# Side chains against a helical face of Mini-ribonuclease 3

An aspartate sits in the middle of a helical face of Mini-ribonuclease 3 from Thermotoga, with a valine and several leucines nearby and charged side chains along the edge. This protein is the target, and the binder is an 82-residue miniprotein that lays its β-sheet across that face. Structures and outcomes alike are computed predictions, not measurements from an assay.

Target sequence: MEKLFRFEAEPEKLPPAVLAYLGDAVLELIFRSRFTGDYRMSVIHERVKEHTSKHGQAWMLENIWNLLDEREQEIVKRAMNSKAAKRHGNDPTYRKSTGFEALIGYLFLKREFDRIEELLRVVMDLESLRKKNPGGSAQE

Starting binder: MLKIGEEKKITFTYEGKKIKVKVKRLSKRIFRAEVDNDKDVDAVAAAFGKDVIVLNKKNSGKPVLYIKVNKEDGKTKIVSLQ

A model of the two together, with the target as the first chain:
């Protein structure tokens, strides 16, 4: 499978829009694969949308920000400040979702698959805690 | 060793004080620590040292910390979990 992909030694030199474009596809694949066990397309679609929507991705970024290293934070910041991220009326939620996607695209091109897994496992655990404690939030 | 997905309650001593945490292993290098008392959050974070990246509590429940171990199979202050 890996021979079907092109990787990049210095993905930080690519435009943020390219990183986000790739990251969008990576996240979609991951979440679609994760929820196939629900069998019903309407349930699968809803669960995937919860994680791939701009609100879902903005929430994920906000909750893992302090887990990101300096380089990862810089990739996110560049993407959030890009022309492409600002095209939608400078919507902060859209900018954050673009930042999260760019981070994932960056990590994918560097072959940091274990890092993507680490970050997404934290997100899923935080999501499960929020559902058990509906008055709470992992953000402050 | 704590397997991915497993939880274990531990008690350790920090600066002469017994601190209780419930630790879940989320990945090879990421753990969740649920701390019994708000006042122990800083002590738990300090016990893991500079290898810790934490999320502060935000609800009426117990404080929750996320801990990244930056060294492969390196010891944490909570060694029995590896």
């Amino acid at each position: 499978m890996e021979k079907l992909f092109r990787f990049e030694a210095e993905p930080e030199k690519l435009p943020p829009a390219v990183l986000a474009y790739l990251g969008d596809a990576v996240l979609e694949l991951i979440f679609r694969s994760r929820f196939t066990g629900d069998y019903r397309m309407s349930v699968i679609h809803e669960r995937v949308k919860e994680h791939t929507s701009k609100h879902g991705q903005a929430w994920m970024l906000e909750n893992i920000w302090n887990l990101l290293d300096e380089r990862e934070q810089e990739i996110v910041k560049r993407a959030m400040n890009s022309k492409a991220a600002k095209r939608h009326g400078n919507d902060p939620t859209y900018r954050k979702s673009t930042g999260f996607e760019a981070l994932i695209g960056y990590l994918f091109l560097k072959r940091e698959f274990d890092r993507i897994e680490e970050l997404l496992r934290v997100v899923m655990d935080l999501e499960s805690l929020r559902k058990k404690n509906p008055g709470g939030s992992a953000q402050e | 060793m704590l397997k991915i997905g497993e939880e274990k309650k531990i008690t350790f001593t920090y600066e002469g004080k017994k601190i209780k945490v419930k630790v879940k292993r989320l990945s090879k290098r990421i753990f969740r620590a649920e701390v019994d008392n708000d006042k122990d959050v800083d002590a738990v974070a300090a016990a893991f040292g500079k290898d810790v990246i934490v999320l502060n509590k935000k609800n009426s429940g117990k404080p929750v910390l996320y801990i990244k171990v930056n060294k492969e199979d390196g010891k944490t202050k909570i060694v029995s979990l590896q």

The aspartate is the target's Asp125. In the starting model it forms salt bridges with the binder's Lys24 and Arg32 and a hydrogen bond with the binder's Tyr66. Its helix also carries Arg115, Glu118, Arg121, Val122, Leu126 and Leu129, and a neighbouring target helix supplies Asn63, Asn66 and Leu67. Each step makes one or more replacements in the current lead, the best design so far, and is judged against it.

## The sheet over the Asp125 helix

A check of L26V in silico suggests a binder upgrade. In a binder loop, Leu26 rests on the target's Val122 and Asp125; valine keeps both and adds Arg121. The binder's Ile4 also reaches Arg121, and its Ile30 meets the target's Leu67. The shorter side chain may let the loop settle closer to the helix. L26V is carried forward.

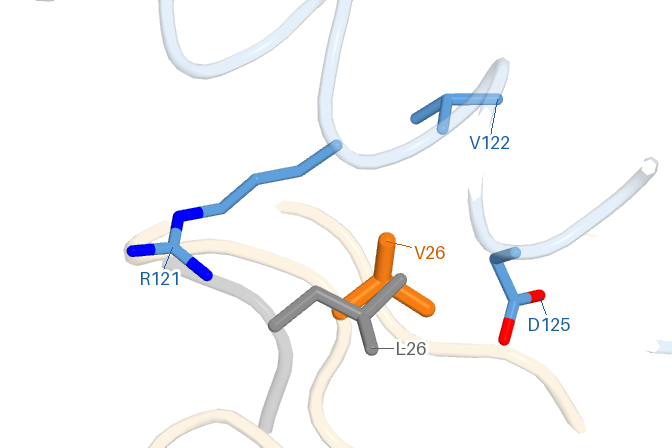
L26V beside the target's Arg121, Val122 and Asp125, with the old side chain gray, the new one orange and target residues blue. In every panel, a dashed line is a polar contact in that particular model; the text goes by what most predictions agree on, which may be fewer bonds.

Introducing I30T into the binder sharply lowers its predicted affinity. Ile30, on strand 3, lies against the target's Leu67, Glu118 and Val122, whereas the threonine variant cannot be placed reliably on the target. Threonine keeps the branched shape but is smaller and carries a hydroxyl, probably a poor trade on a largely nonpolar patch.

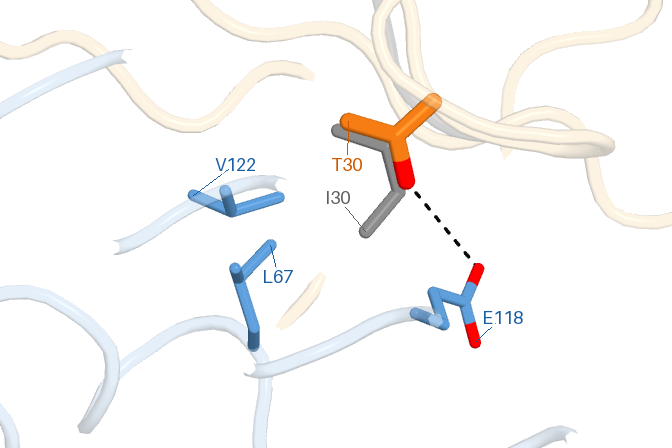
I30T with the target's Leu67, Glu118 and Val122.

Note on K58G: modelled binding goes down. Lys58, on strand 4, only grazes the target's Leu129, and glycine has no lasting contact. The neighbouring binder residue, Lys57, loses its hydrogen bond to the target's Asn63. Since the lysine itself touches so little, the cost may come from glycine loosening the strand.

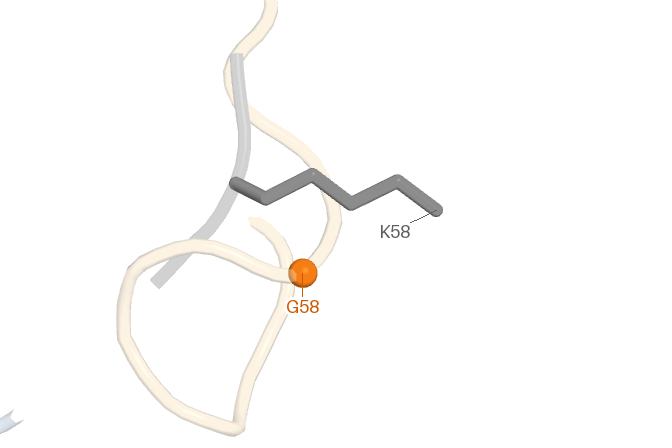
K58G, with no target residue close enough to be drawn.

The computed binding call for R32M is a large loss. Arg32, on strand 3, lies against the target's Asp125 and Leu129 and forms a salt bridge with the aspartate. With methionine, the model finds no dependable binding arrangement. Methionine retains length and a nonpolar surface, so the missing charged tip is the likely cause.

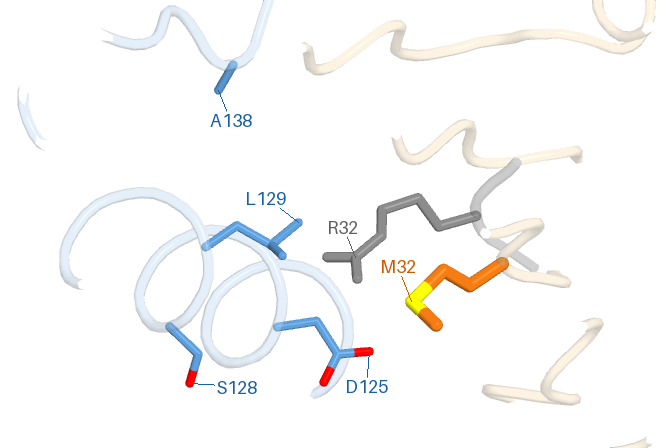
R32M with the target's Asp125, Ser128, Leu129 and Ala138.

In terms of predicted binding, V26Y makes the binder far inferior to the current lead. Val26 fits against the target's Arg121, Val122 and Asp125, but with tyrosine the position of the whole binder becomes uncertain. A place that accepts leucine and prefers valine presumably has too little room for a rigid ring and its hydroxyl.

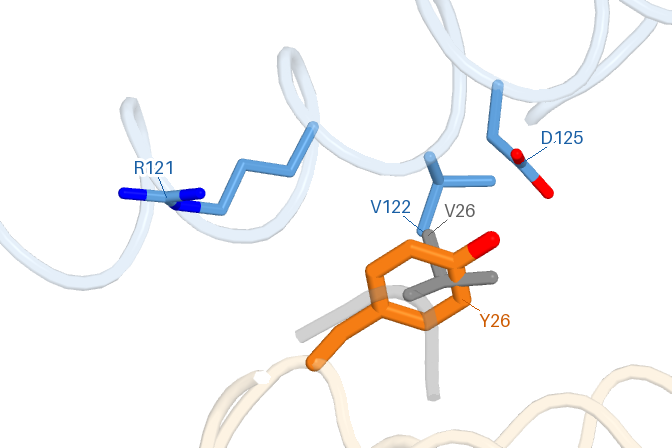
V26Y with the target's Arg121, Val122 and Asp125.

## Strand 5 and the Arg115 edge

Modeling suggests that, upon K68G, the binder loses much of its affinity. Lys68, on strand 5, holds a positive charge near the target's Arg115. Glycine removes that pairing but makes no stable contact, and the binder shifts: its Arg29 meets the target's Glu118, while its Leu55 takes over from Ile53 on the target's Leu67. Any relief from repulsion seems outweighed by losing a side chain that fills space and supports the strand.

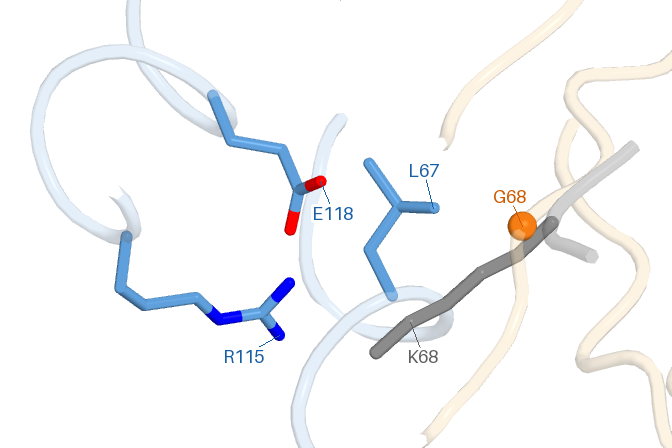
K68G with the target's Leu67, Arg115 and Glu118.

Checked in silico, K68Q looks like an upgrade. Where lysine sets like charges together, Gln68 hydrogen-bonds to the target's Arg115 and to the backbone of its Leu67, also resting against that leucine. The binder's Leu55 gains contact with Leu67 as Ile30 loses it, and the binder's Tyr66 adds a hydrogen bond to the target's Leu126 backbone. A neutral amide that both donates and accepts hydrogen bonds appears well suited here. K68Q joins the current lead.

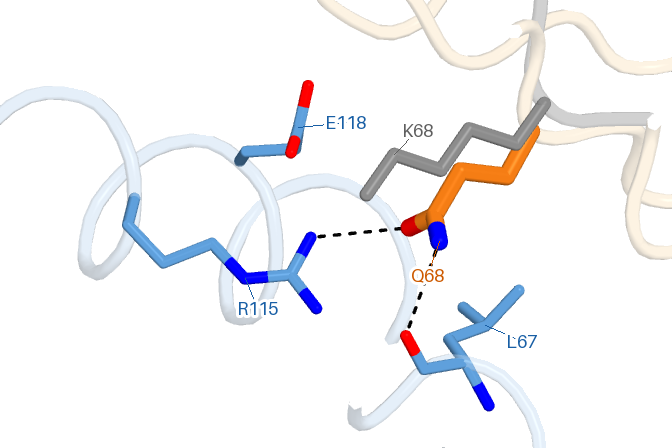
K68Q with the target's Leu67, Arg115 and Glu118.

## Strands 3 and 4 across both helices

Introducing R32E/K58T lowers predicted affinity by a wide margin. The binder's Arg32 pairs with the target's Asp125, while its Lys58 only brushes the target's Gly136 and Gln139; the variant has no trustworthy placement. Glutamate would face the aspartate with a like charge, making R32E the natural suspect after the methionine result, though this step cannot separate the two replacements.

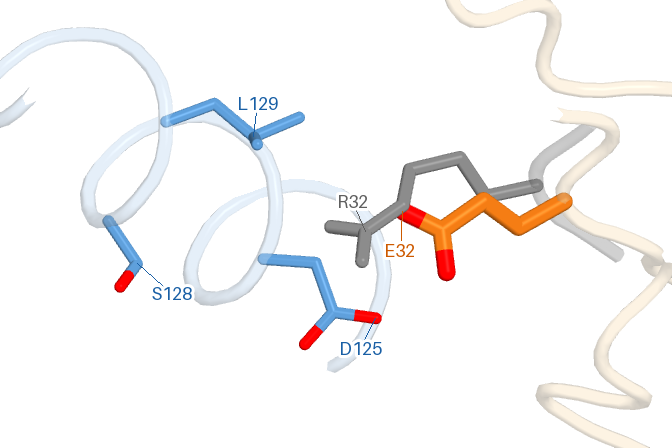
R32E with the target's Asp125, Ser128 and Leu129.

Note on I30Y/N59M: predicted binding falls. Tyr30 keeps the isoleucine's contacts with the target's Glu118 and Val122, adds Leu67 and hydrogen-bonds to Arg115. Binder position 59 trades the target's Asn133 for Leu129 and Ala138. The binder's Ser27 and Lys57 find the target's Arg121 and Glu140, respectively, but Ser27 loses its hydrogen bond to Glu118, and Gln68 loses its hold on Leu67. The new contacts may come at the expense of better ones, though neither replacement can be blamed alone.

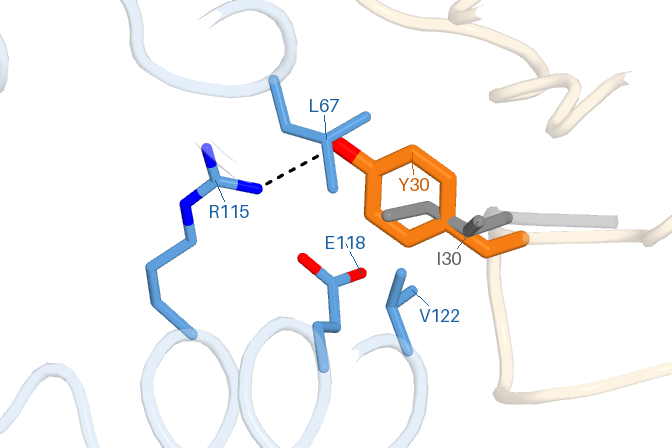
I30Y with the target's Leu67, Arg115, Glu118 and Val122.

The computed binding call for L55Q/N59V is a large gain. On strand 4, Leu55 touches only the target's Leu67; Gln55 lies along Asn63, Asn66 and Leu67 and hydrogen-bonds to the backbone of Trp65 and Asn66. Binder position 59 moves from the target's Asn133 onto Leu129 and Arg130, and the binder's Ser60 bonds to the Asn133 backbone. The binder's Ile4 leaves Arg121, and its Gln68 stops resting on Leu67.

An amide at a helix end, where backbone groups are often exposed, makes chemical sense, as does valine on a leucine. The credit belongs to the pair, and both are carried forward.

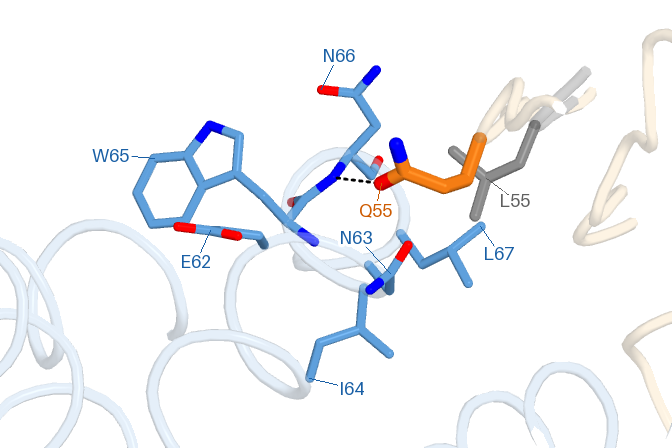
L55Q with the target's Glu62, Asn63, Ile64, Trp65, Asn66 and Leu67.

In terms of modelled binding, I53T leaves the binder on par with the current lead. Ile53, on strand 4, rests on the target's Leu67, while threonine only skims Asn66 and Leu67. The binder's Gln68 regains its packing against Leu67, and its Val59 reaches the target's Asn133, which may compensate. The same exchange is far more costly at position 30, suggesting that 53 is more peripheral. Ile53 stays.

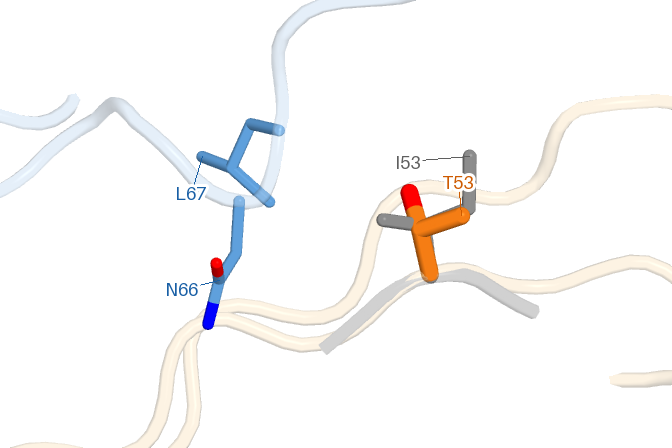
I53T with the target's Asn66 and Leu67.

Modeling suggests that, upon K57N, the binder retains its affinity. Lys57 touches and hydrogen-bonds to the target's Asn63; asparagine lies against the target's Leu126 instead. The binder's Gln55 adds the target's Ile64, but Val26 leaves Val122, and the hydrogen bonds from Ser27 to Glu118 and from Gln68 to Leu67 disappear. The lysine's bond seems dispensable, but without a gain Lys57 remains.

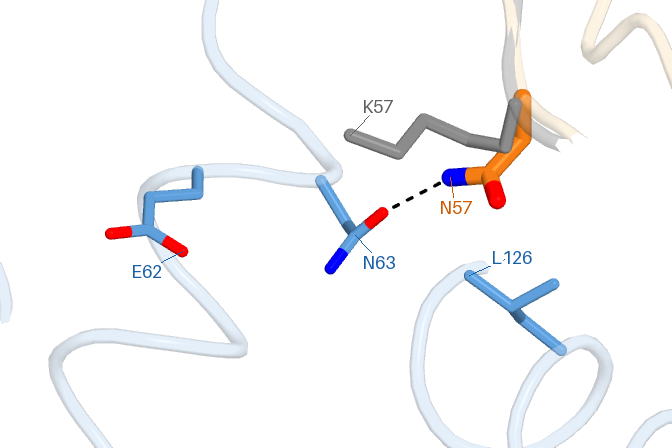
K57N with the target's Glu62, Asn63 and Leu126.

## Loops and edges of the interface

A check of S60G in silico looks like a wash. The binder's loop residue Ser60 hydrogen-bonds to the backbone of the target's Asn133. Glycine bonds through its own backbone to the target's Glu140, and the binder's Val59 picks up Asn133. The target's tail may be flexible enough to accommodate either arrangement. The current lead keeps serine.

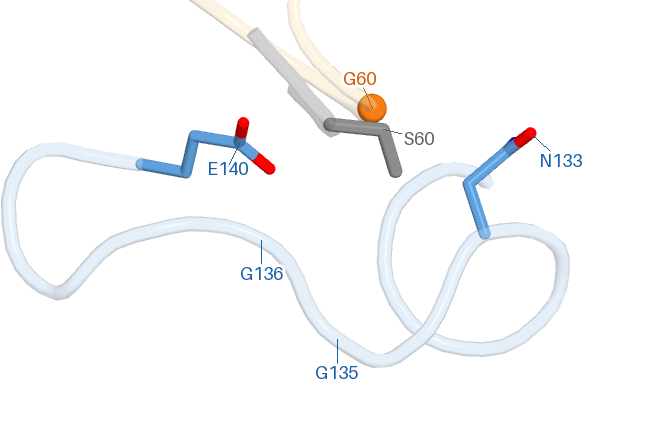
S60G with the target's Asn133, Gly135, Gly136 and Glu140.

Introducing R32E/Q68L greatly lowers the binder's expected affinity, and no reliable complex emerges. Glutamate cannot make Arg32's salt bridge to the target's Asp125, and leucine cannot make Gln68's hydrogen bonds to the target's Arg115 and Leu67. R32E also features in the earlier steep loss with K58T, so this step says little about leucine alone.

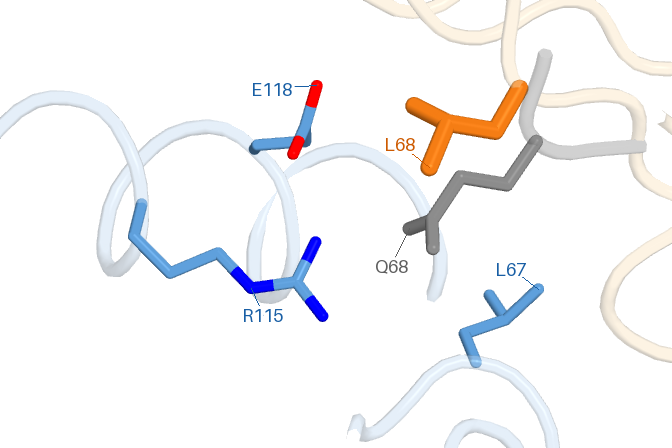
Q68L, with the variant laid onto the earlier design's pose, beside the target's Leu67, Arg115 and Glu118.

Note on E15K: predicted binding stays put. Position 15 lies in a binder loop, where neither glutamate nor lysine has a persistent target contact. Reversing a charge presumably matters little with no partner nearby, and the replacement is not kept.

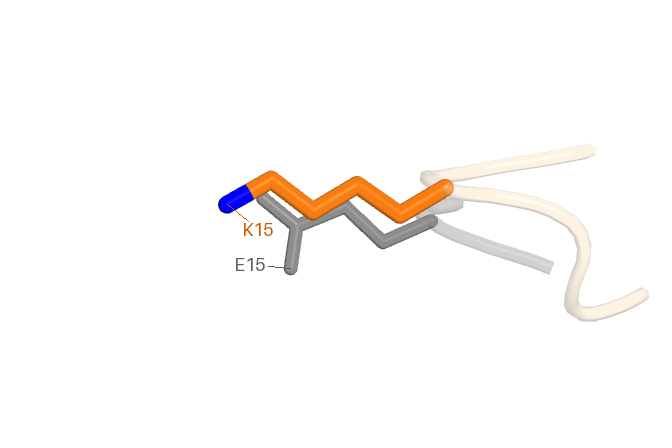
E15K, with no target residue near enough to be shown.

The computed binding call for Q68Y is a loss. The glutamine's hydrogen bonds to the target's Arg115 and Leu67 give way to glancing contacts with those residues and Glu118. The binder's Ile53 leaves Leu67, and its Gln55 swaps a backbone partner on the target, Trp65 for Asn63. Together with lysine and glycine, this suggests that position 68 rewards well-placed hydrogen bonds more than bulk.

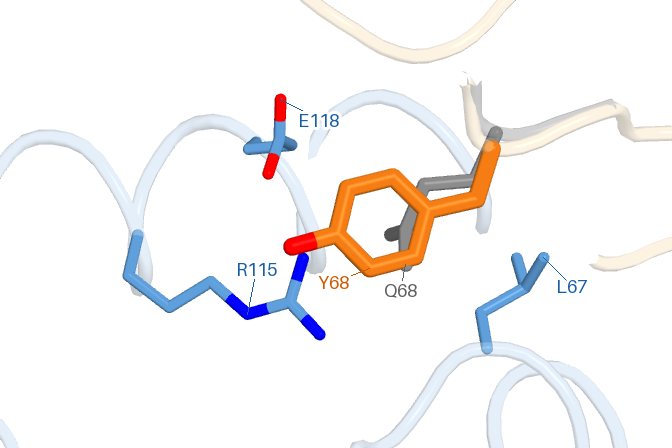
Q68Y with the target's Leu67, Arg115 and Glu118.

In terms of predicted binding, V26F makes the binder inferior to the current lead. Phenylalanine keeps the target's Val122 and Asp125 but loses Arg121. Nearby, the binder's Lys24 loses its salt bridge to Asp125, and its Arg29 stops resting on Glu118. Along strand 4, Gln55 trades packing on the target's Asn63 for a backbone hydrogen bond, while Lys57 and Val59 gain Leu126 and Asn133. As with tyrosine, though less severely, the ring seems too large for this loop position.

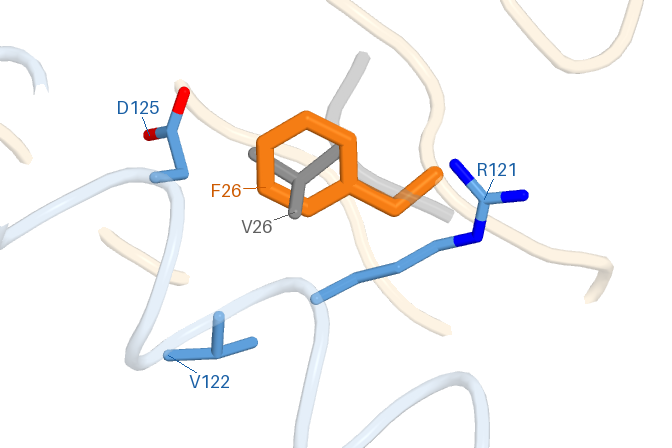
V26F with the target's Arg121, Val122 and Asp125.

Modeling suggests that, upon K39E/S60G, the binder keeps about the same affinity. Position 39, in the binder's helix, has no stable target contact as either residue. Gly60 again exchanges the hydrogen bond to the target's Asn133 for one to Glu140, while Val59 reaches Asn133. This matches S60G alone, so K39E appears to add nothing, and neither is kept.

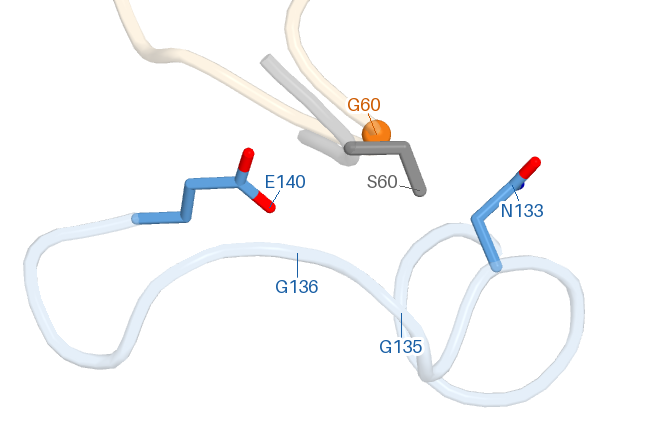
S60G with the target's Asn133, Gly135, Gly136 and Glu140.

## The whole interface

The best design overall carries L26V/L55Q/N59V/K68Q. It is predicted to bind far better than the starting binder, with a confidently modelled interface.

Final binder: MLKIGEEKKITFTYEGKKIKVKVKRVSKRIFRAEVDNDKDVDAVAAAFGKDVIVQNKKVSGKPVLYIQVNKEDGKTKIVSLQ

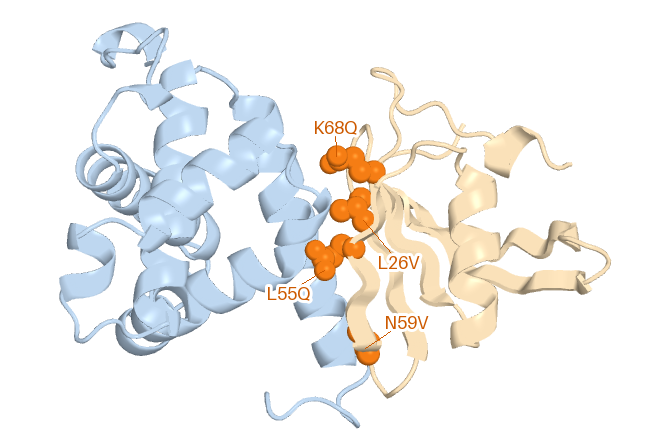
The whole final complex, with the target pale blue, the binder pale orange and the side chains that differ from the start as orange spheres.

The predictions favor a positive charge facing the target's Asp125, above all the binder's Arg32, accompanied by Lys24 and Tyr66, which are never varied. Around the target's Val122 they favor compact, branched nonpolar side chains: valine at binder position 26 and isoleucine at 30. At 68 they favor glutamine, which can bond to both the target's Arg115 and its Leu67 backbone. On strand 4 they favor Gln55 and Val59 as a pair, the amide against the target backbone at Trp65 and Asn66 and the valine on Leu129 and Arg130.

Binder positions 15, 39, 53, 57 and 60 tolerate the replacements tried. The models argue against aromatic rings at 26, threonine at 30, removing the positive charge at 32, glycine in the strands at 58 or 68, and lysine or tyrosine in place of the glutamine beside the target's Arg115.